Design review of a minibinder against a Rieske domain-containing protein

The starting design is a 93-residue helical minibinder that rests its second and third helices against strands, loops and a short helical stretch of a Rieske domain-containing protein from Betaproteobacteria.

Target sequence: MSDLPPPQHWFDVPGAPAPGTLLGLRDTLVDGAACMHTVQTFKLLLLRSGPEVKAYVNRCAHFGVPLAEKQQHLIYTPHTSVSCNVHYAQYRWSDGLCTSGDCEGESLLPIPLEVDAQGHIRIAQDAPTP

Starting design: QSEREIKLDEIKKVMREIEDGKISTKAEAVEAIKEVNRIIAEMEATEEERRRYNEHRQKGVNIINKIRKDPNLTDKEAQAMALKHVEEFMRMQ

Folding the sequences together gives this model.
Amino acid sequence: MSDLPPPQHWFDVPGAPAPGTLLGLRDTLVDGAACMHTVQTFKLLLLRSGPEVKAYVNRCAHFGVPLAEKQQHLIYTPHTSVSCNVHYAQYRWSDGLCTSGDCEGESLLPIPLEVDAQGHIRIAQDAPTP
Amino acid sequence: QSEREIKLDEIKKVMREIEDGKISTKAEAVEAIKEVNRIIAEMEATEEERRRYNEHRQKGVNIINKIRKDPNLTDKEAQAMALKHVEEFMRMQ
């Protein structure tokens, strides 16, 4: 009776924005911060390490829920990991791989980014369209 | 009594339950750490305090995952780890 399989890619998630969508400014993110962000109905995480920003769909690998209800509840270790509040699964900062918890071997859904010379963070222009 | 004092009293209650042996099994220790982390997350805090509290809650995540992974870890060891987690938070205050 399950009607839909879990999404396999960020662009399969309902509400996924188009390539080129502005997500924010790098300078508003503190180095080492993991920030919850929403574009209309689409929930994502932005993770900053120095000049680099990574993005993942804010969707736990095995239950499909956001990692935290509010920004203040998000558990993370700068540059290292972000954790789900529900079952405390830990996800590697660099690639979203679940390294601890019931979903070891599964991953957060990465969202490809481009950061321009002014620090604008956008979904990569050559990313697949939803 | 302020919201902060209320939350700290709730955490102290968990700490006493661990000390008194009311929380003594691995499963109970895991639930105690989760409860303390939940209370910490609900506390109003400055941005600086939130970063410190986030770091502390991540230590709790690490403890729980170690308990899950290590078949040789005993109830007594888990209880001690939970107590240490709570005591360390209280010393930050």

The binder's Lys34, Asn37, Val61, Ile64 and Asn65 gather around the target's Tyr88. Nearby, binder Arg57, Gln58 and Val61 cover target Ile75, while binder Ala41 and Arg50 meet target Gln72 and His73. Every structure and binding outcome here comes from computation, with no experiment behind it. Each variant edits the template, meaning the best binder so far.

Changing lysine 34 to asparagine and asparagine 65 to alanine is strongly disfavored by the calculation. In the template, both residues touch target Tyr88, and Asn65 hydrogen-bonds to its backbone and to target Gln90 and Ser100. Alanine cannot make those side-chain bonds, a plausible cost, but the variant has no reliable bound model to inspect.

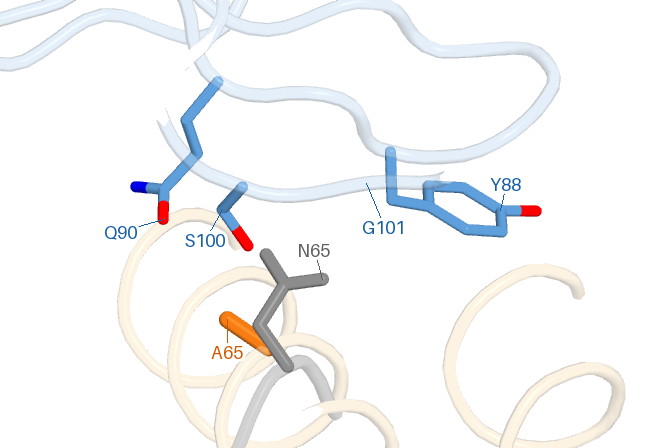
Asparagine 65 to alanine, with the old side chain gray, the new one orange, and target Tyr88, Gln90 and Ser100 blue. Throughout, dashed lines are the polar contacts of just the one model drawn; the discussion ignores those that don't recur across predictions.

Lysine 34 to tyrosine with isoleucine 64 to alanine is predicted to diminish binding greatly. Both original side chains lie against target Tyr88. Alanine may leave that ring uncovered, or tyrosine may crowd it, but the complex is too uncertain to tell.

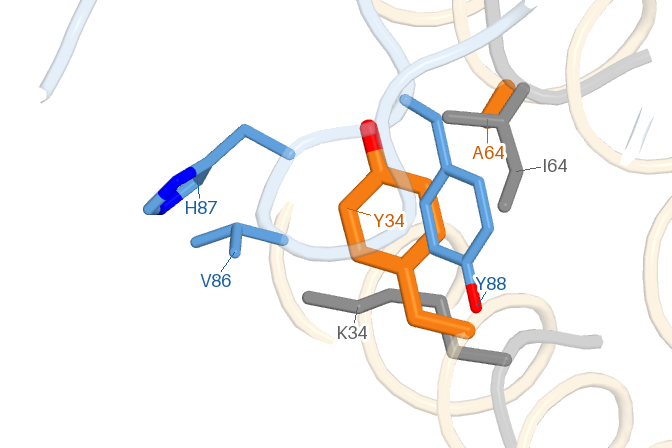
Lysine 34 to tyrosine and isoleucine 64 to alanine, beside target Val86, His87 and Tyr88.

With lysine 34 to arginine and arginine 68 to glutamine, predicted binding is about unchanged. Arg34 keeps the charge and the contact with target Tyr88. Gln68 gives up a hydrogen bond to the backbone of target His87, suggesting that this bond is dispensable.

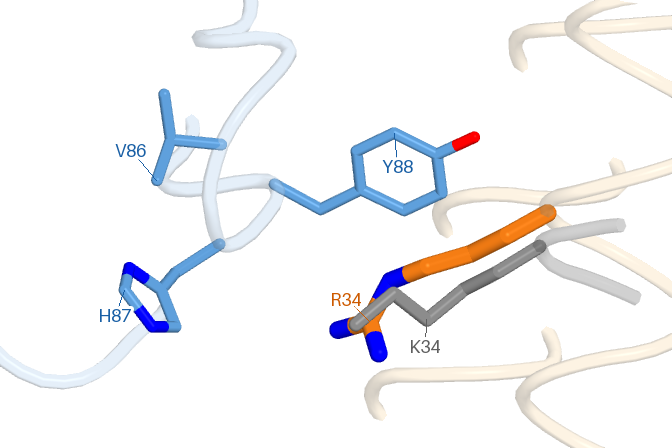
Lysine 34 to arginine, near target Val86, His87 and Tyr88.

The variant carrying glutamate 42 to alanine and valine 61 to leucine underperforms badly in silico. Glu42 only grazes the target, whereas Val61 nestles among target Ile75, Tyr88 and Gln90. Leucine may be too long for that space, though no dependable structure confirms it.

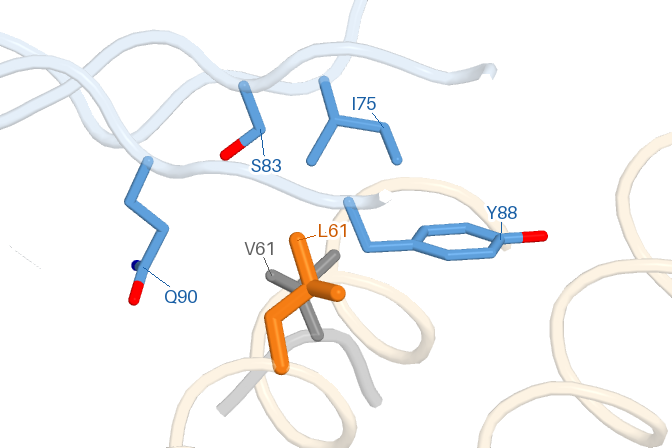
Valine 61 to leucine, among target Ile75, Ser83, Tyr88 and Gln90.

Lysine 59 to glutamate plus asparagine 65 to histidine comes out level with the template. Position 59 makes no lasting contact either way. His65 keeps the hydrogen bonds to target Ser100 and the Tyr88 backbone and adds packing against Tyr88, perhaps offsetting the bonds that binder positions 62 and 65 lose to target Gln90.

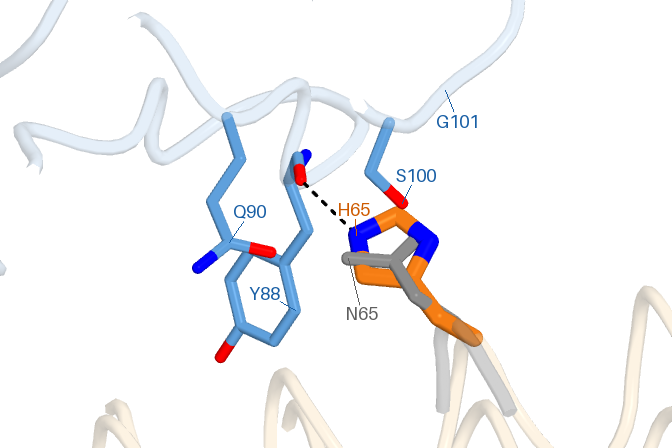
Asparagine 65 to histidine, with target Tyr88, Gln90 and Ser100.

Editing arginine 50 to asparagine and glutamine 58 to glutamate makes little difference to the calculation. Asn50 no longer reaches target Gln72, and binder Asn65 loses contacts too. Glu58 stays on target Ile75 and Ser83 while adding hydrogen bonds to Ser81 and Gln90, so gains and losses may cancel.

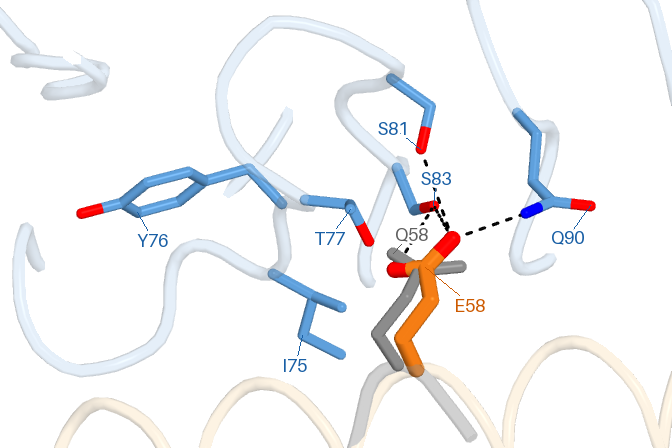
Glutamine 58 to glutamate, facing target Ile75, Ser81, Ser83 and Gln90.

Glutamine 58 to lysine together with valine 61 to arginine is disfavored by the calculation. Both template residues cover target Ile75, and long, charged replacements probably suit that nonpolar side chain poorly. The model cannot place this variant with confidence, so its contacts are unknown.

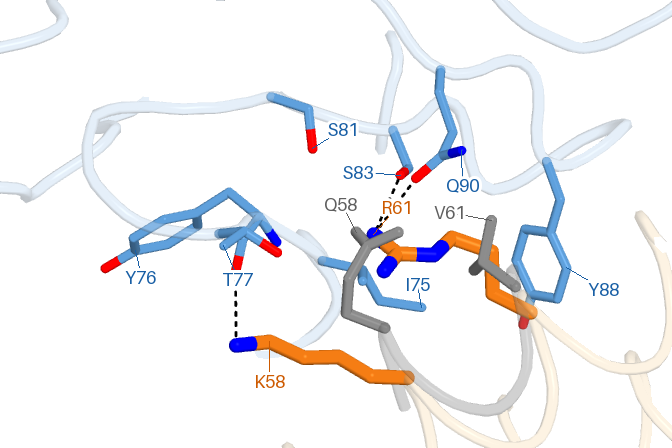
Glutamine 58 to lysine and valine 61 to arginine, near target Ile75, Ser83, Tyr88 and Gln90.

Taking arginine 57 to glutamate and isoleucine 64 to tryptophan is predicted to diminish binding sharply. Arg57 hydrogen-bonds to the backbone of target Gln72 and His73, a donor role glutamate cannot fill, and tryptophan may be too bulky beside target Tyr88. Without a trustworthy pose, either edit could be responsible.

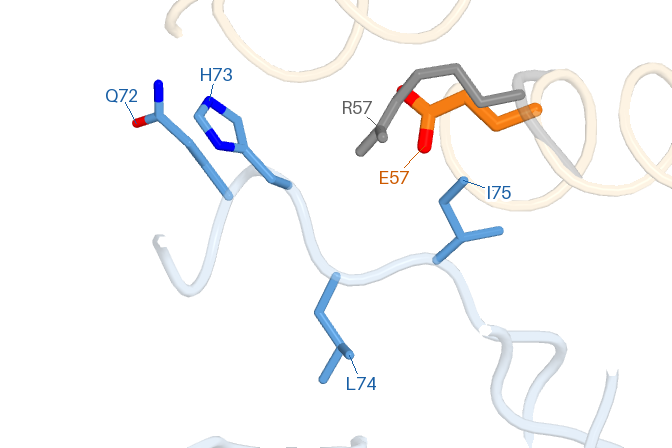
Arginine 57 to glutamate, alongside target Gln72, His73 and Ile75.

The variant with glutamate 42 to aspartate and arginine 57 to methionine outperforms the template in silico. Where Glu42 only brushed the target, the shorter Asp42 hydrogen-bonds to its His73. Met57 gives up arginine's backbone bonds and contact with target His73 but stays against Ile75, a natural partner for a flexible nonpolar chain. Either edit may supply the gain, and both enter the template.

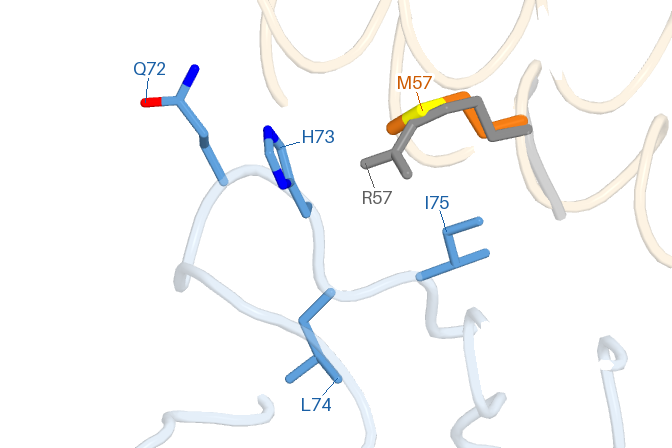
Arginine 57 to methionine, alongside target Gln72, His73 and Ile75.

Glutamate 19 to arginine with leucine 73 to isoleucine leaves predicted binding essentially where it was. These binder positions, in the first helix and a loop respectively, have no persistent contact with the target before or after.

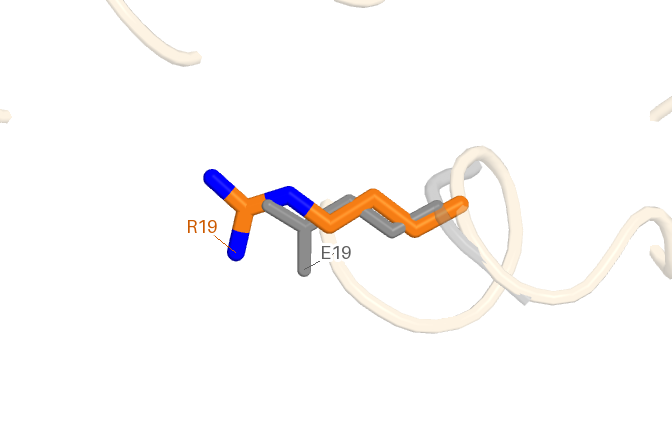
Glutamate 19 to arginine, with no target residue close enough to show.

Changing valine 30 to isoleucine and isoleucine 64 to phenylalanine is strongly favored by the calculation. Phe64 lies against both His87 and Tyr88 of the target, where isoleucine reached only Tyr88. Binder Arg68 trades its bond to the target's His87 backbone for a salt bridge with Asp102, and binder Asn65 loses its bond to target Ser100. Broader aromatic packing is the likeliest explanation, although Ile30, which stays off the target, could help indirectly. Both edits are carried forward.

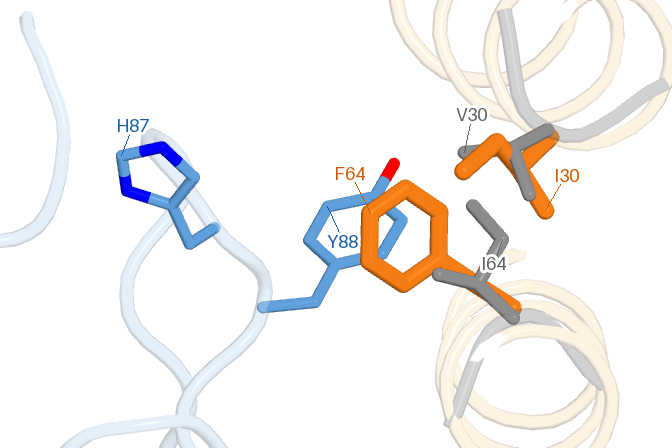
Valine 30 to isoleucine and isoleucine 64 to phenylalanine, with target His87 and Tyr88.

Arginine 68 to tyrosine plus lysine 69 to tyrosine is neither favored nor disfavored. The salt bridge to target Asp102 disappears, while Tyr69 settles against target Gly101 and Asp102 and bonds to the latter's backbone. This looks like an even exchange, and the template stands.

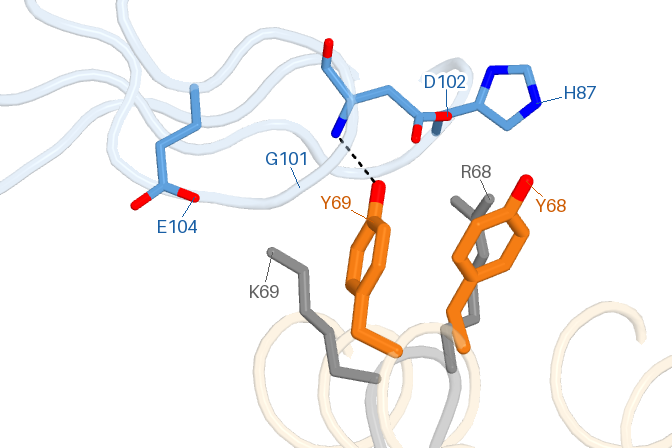
Arginine 68 and lysine 69 each to tyrosine, near target Gly101, Asp102 and Glu104.

Alanine 29 to leucine with glutamine 58 to valine is predicted to boost binding. In the template, Gln58 touches target Ile75 and hydrogen-bonds to Thr77. Val58 forgoes that bond and rests on both Ile75 and Tyr76, suggesting that compact nonpolar packing suits this target strand. Leu29 makes no sustained target contact, but an effect within the binder cannot be excluded. The template takes both edits.

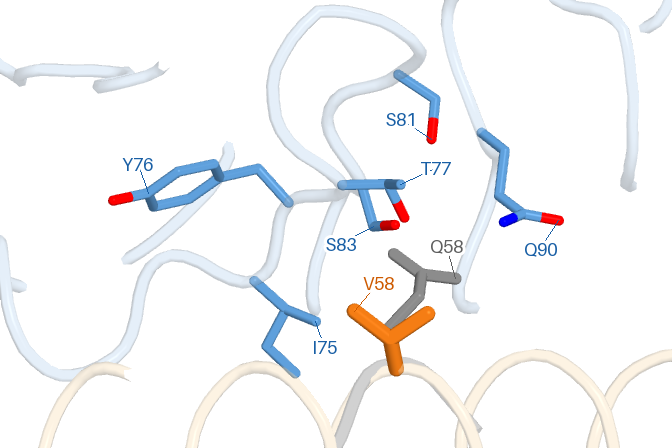
Glutamine 58 to valine, facing target Ile75, Tyr76 and Thr77.

With lysine 34 to histidine and phenylalanine 64 to tyrosine, the variant roughly matches the template in silico. His34 retains lysine's contacts with target Tyr88 and the Val86 backbone, and adds a backbone bond to Asn85 without evident benefit. Tyr64 covers target His87 and Tyr88 as phenylalanine does. Neither edit is kept.

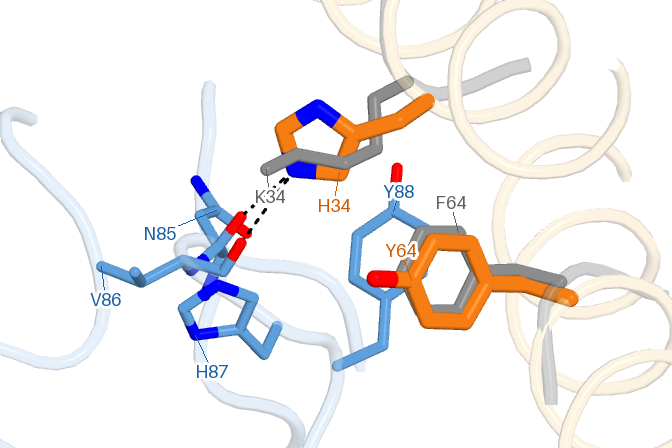
Lysine 34 to histidine and phenylalanine 64 to tyrosine, beside target Asn85, Val86, His87 and Tyr88.

Isoleucine 33 to valine together with asparagine 37 to leucine is heavily disfavored by the calculation. Val33 loses only a glancing touch on target Tyr88, while Leu37 replaces a hydrogen bond to that residue with nonpolar contact. Binder Lys34 also loses its bond to target Val86, and Phe64 its contact with target His87, so Asn37 may help align the binder on this loop.

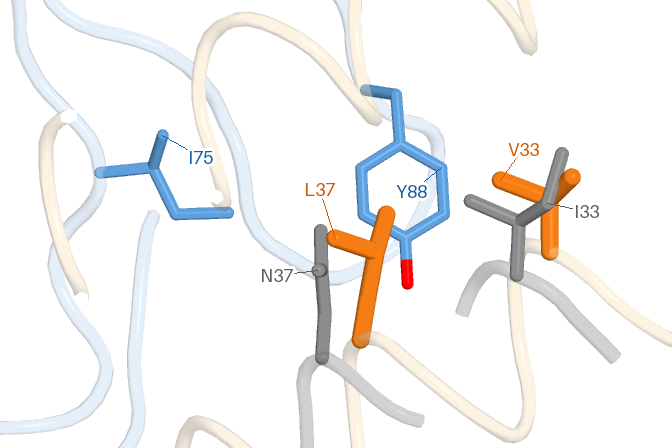
Isoleucine 33 to valine and asparagine 37 to leucine, with target Ile75 and Tyr88.

Editing aspartate 42 to serine and arginine 50 to leucine is predicted to diminish binding by a wide margin. Ser42 loses the hydrogen bond to target His73, and Leu50 loses contact with target Gln72. Since an earlier variant tolerated losing the Arg50 contact, Asp42 is the stronger suspect, though the two losses may compound.

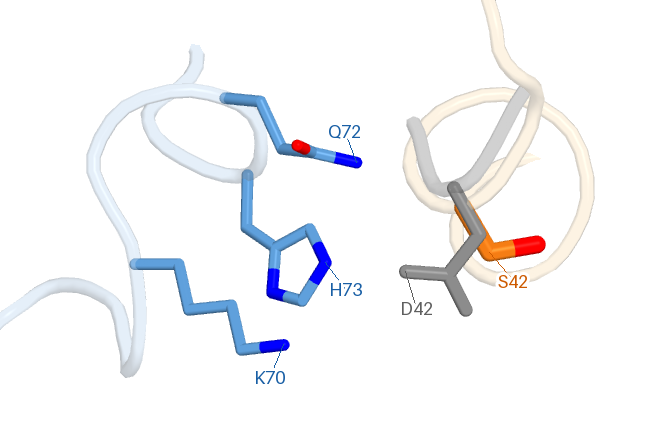
Aspartate 42 to serine, near target Lys70, Gln72 and His73.

The variant combining asparagine 37 to valine and asparagine 54 to serine underperforms severely in silico. Val37 touches target Tyr88 without a hydrogen bond, as leucine did. The short Ser54 loses both the backbone bond and the packing that asparagine had with target Tyr76. This again suggests a need for a polar residue at binder position 37, though the edit is not isolated.

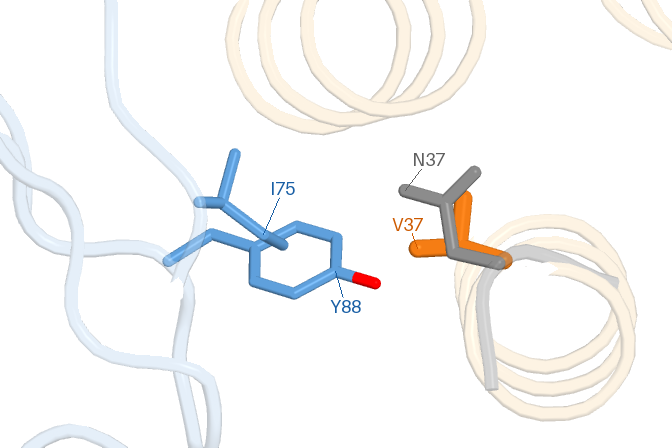
Asparagine 37 to valine, with target Ile75 and Tyr88.

Asparagine 54 to tyrosine with arginine 68 to asparagine is strongly disfavored by the calculation. Tyr54 lies on target Ile75 and Tyr76 without the backbone bond, and binder Val58 loses contact with both, as though displaced by the ring. Binder Arg50 also leaves target Gln72, although Asp42 gains contacts nearby. Asn68 drops the salt bridge to target Asp102, but a similar loss was tolerated before, making position 54 the likelier cause.

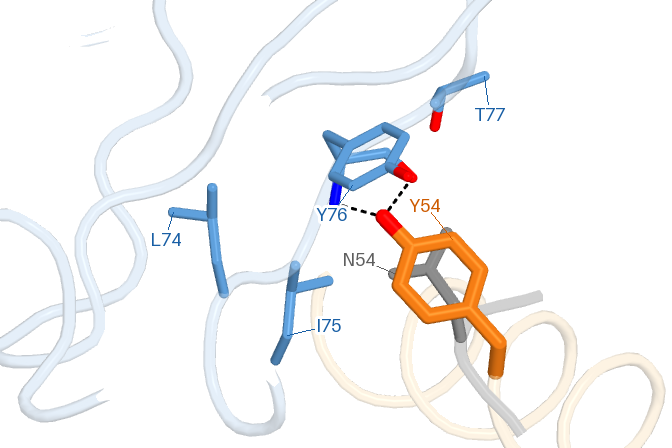
Asparagine 54 to tyrosine, beside target Leu74, Ile75, Tyr76 and Thr77.

The best design overall carries alanine 29 to leucine, valine 30 to isoleucine, glutamate 42 to aspartate, arginine 57 to methionine, glutamine 58 to valine and isoleucine 64 to phenylalanine. It far outperforms the starting design in silico, and its interface is modelled with confidence.

Final design: QSEREIKLDEIKKVMREIEDGKISTKAELIEAIKEVNRIIADMEATEEERRRYNEHMVKGVNIFNKIRKDPNLTDKEAQAMALKHVEEFMRMQ

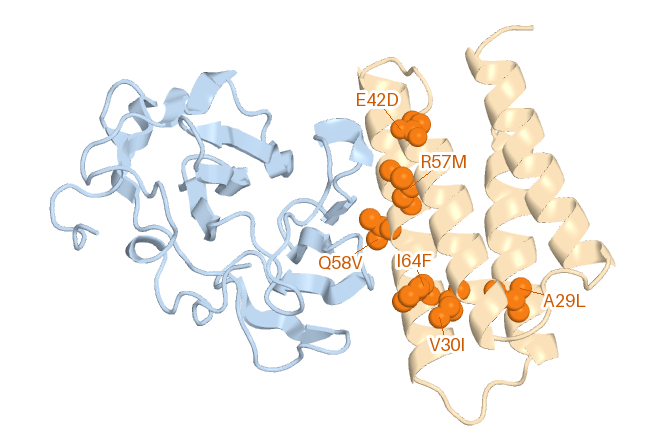
The whole final complex, with the target pale blue, the binder pale orange and the side chains that differ from the start as orange spheres.

The predictions favor a binder that covers the target's Tyr88 and Ile75 with well-fitted side chains and flanks them with hydrogen bonds. Around Tyr88, that means phenylalanine or tyrosine at binder position 64, a small valine at 61, asparagine at 37, and asparagine or histidine at 65 to bond with the target backbone. Along target Ile75 and Tyr76, they favor nonpolar Met57 and Val58 beside the backbone-bonding Asn54, with binder Asp42 engaging target His73. Binder position 34 accepts lysine, arginine or histidine, and positions 68 and 69 allow some exchange of contacts.

Because the edits come in pairs, these single-position preferences remain inferences. With that caution, the predictions argue against nonpolar residues at binder position 37, longer chains at 61, alanine or tryptophan at 64, alanine at 65, glutamate at 57, and replacements that give up the hydrogen bonds at 42 and 54.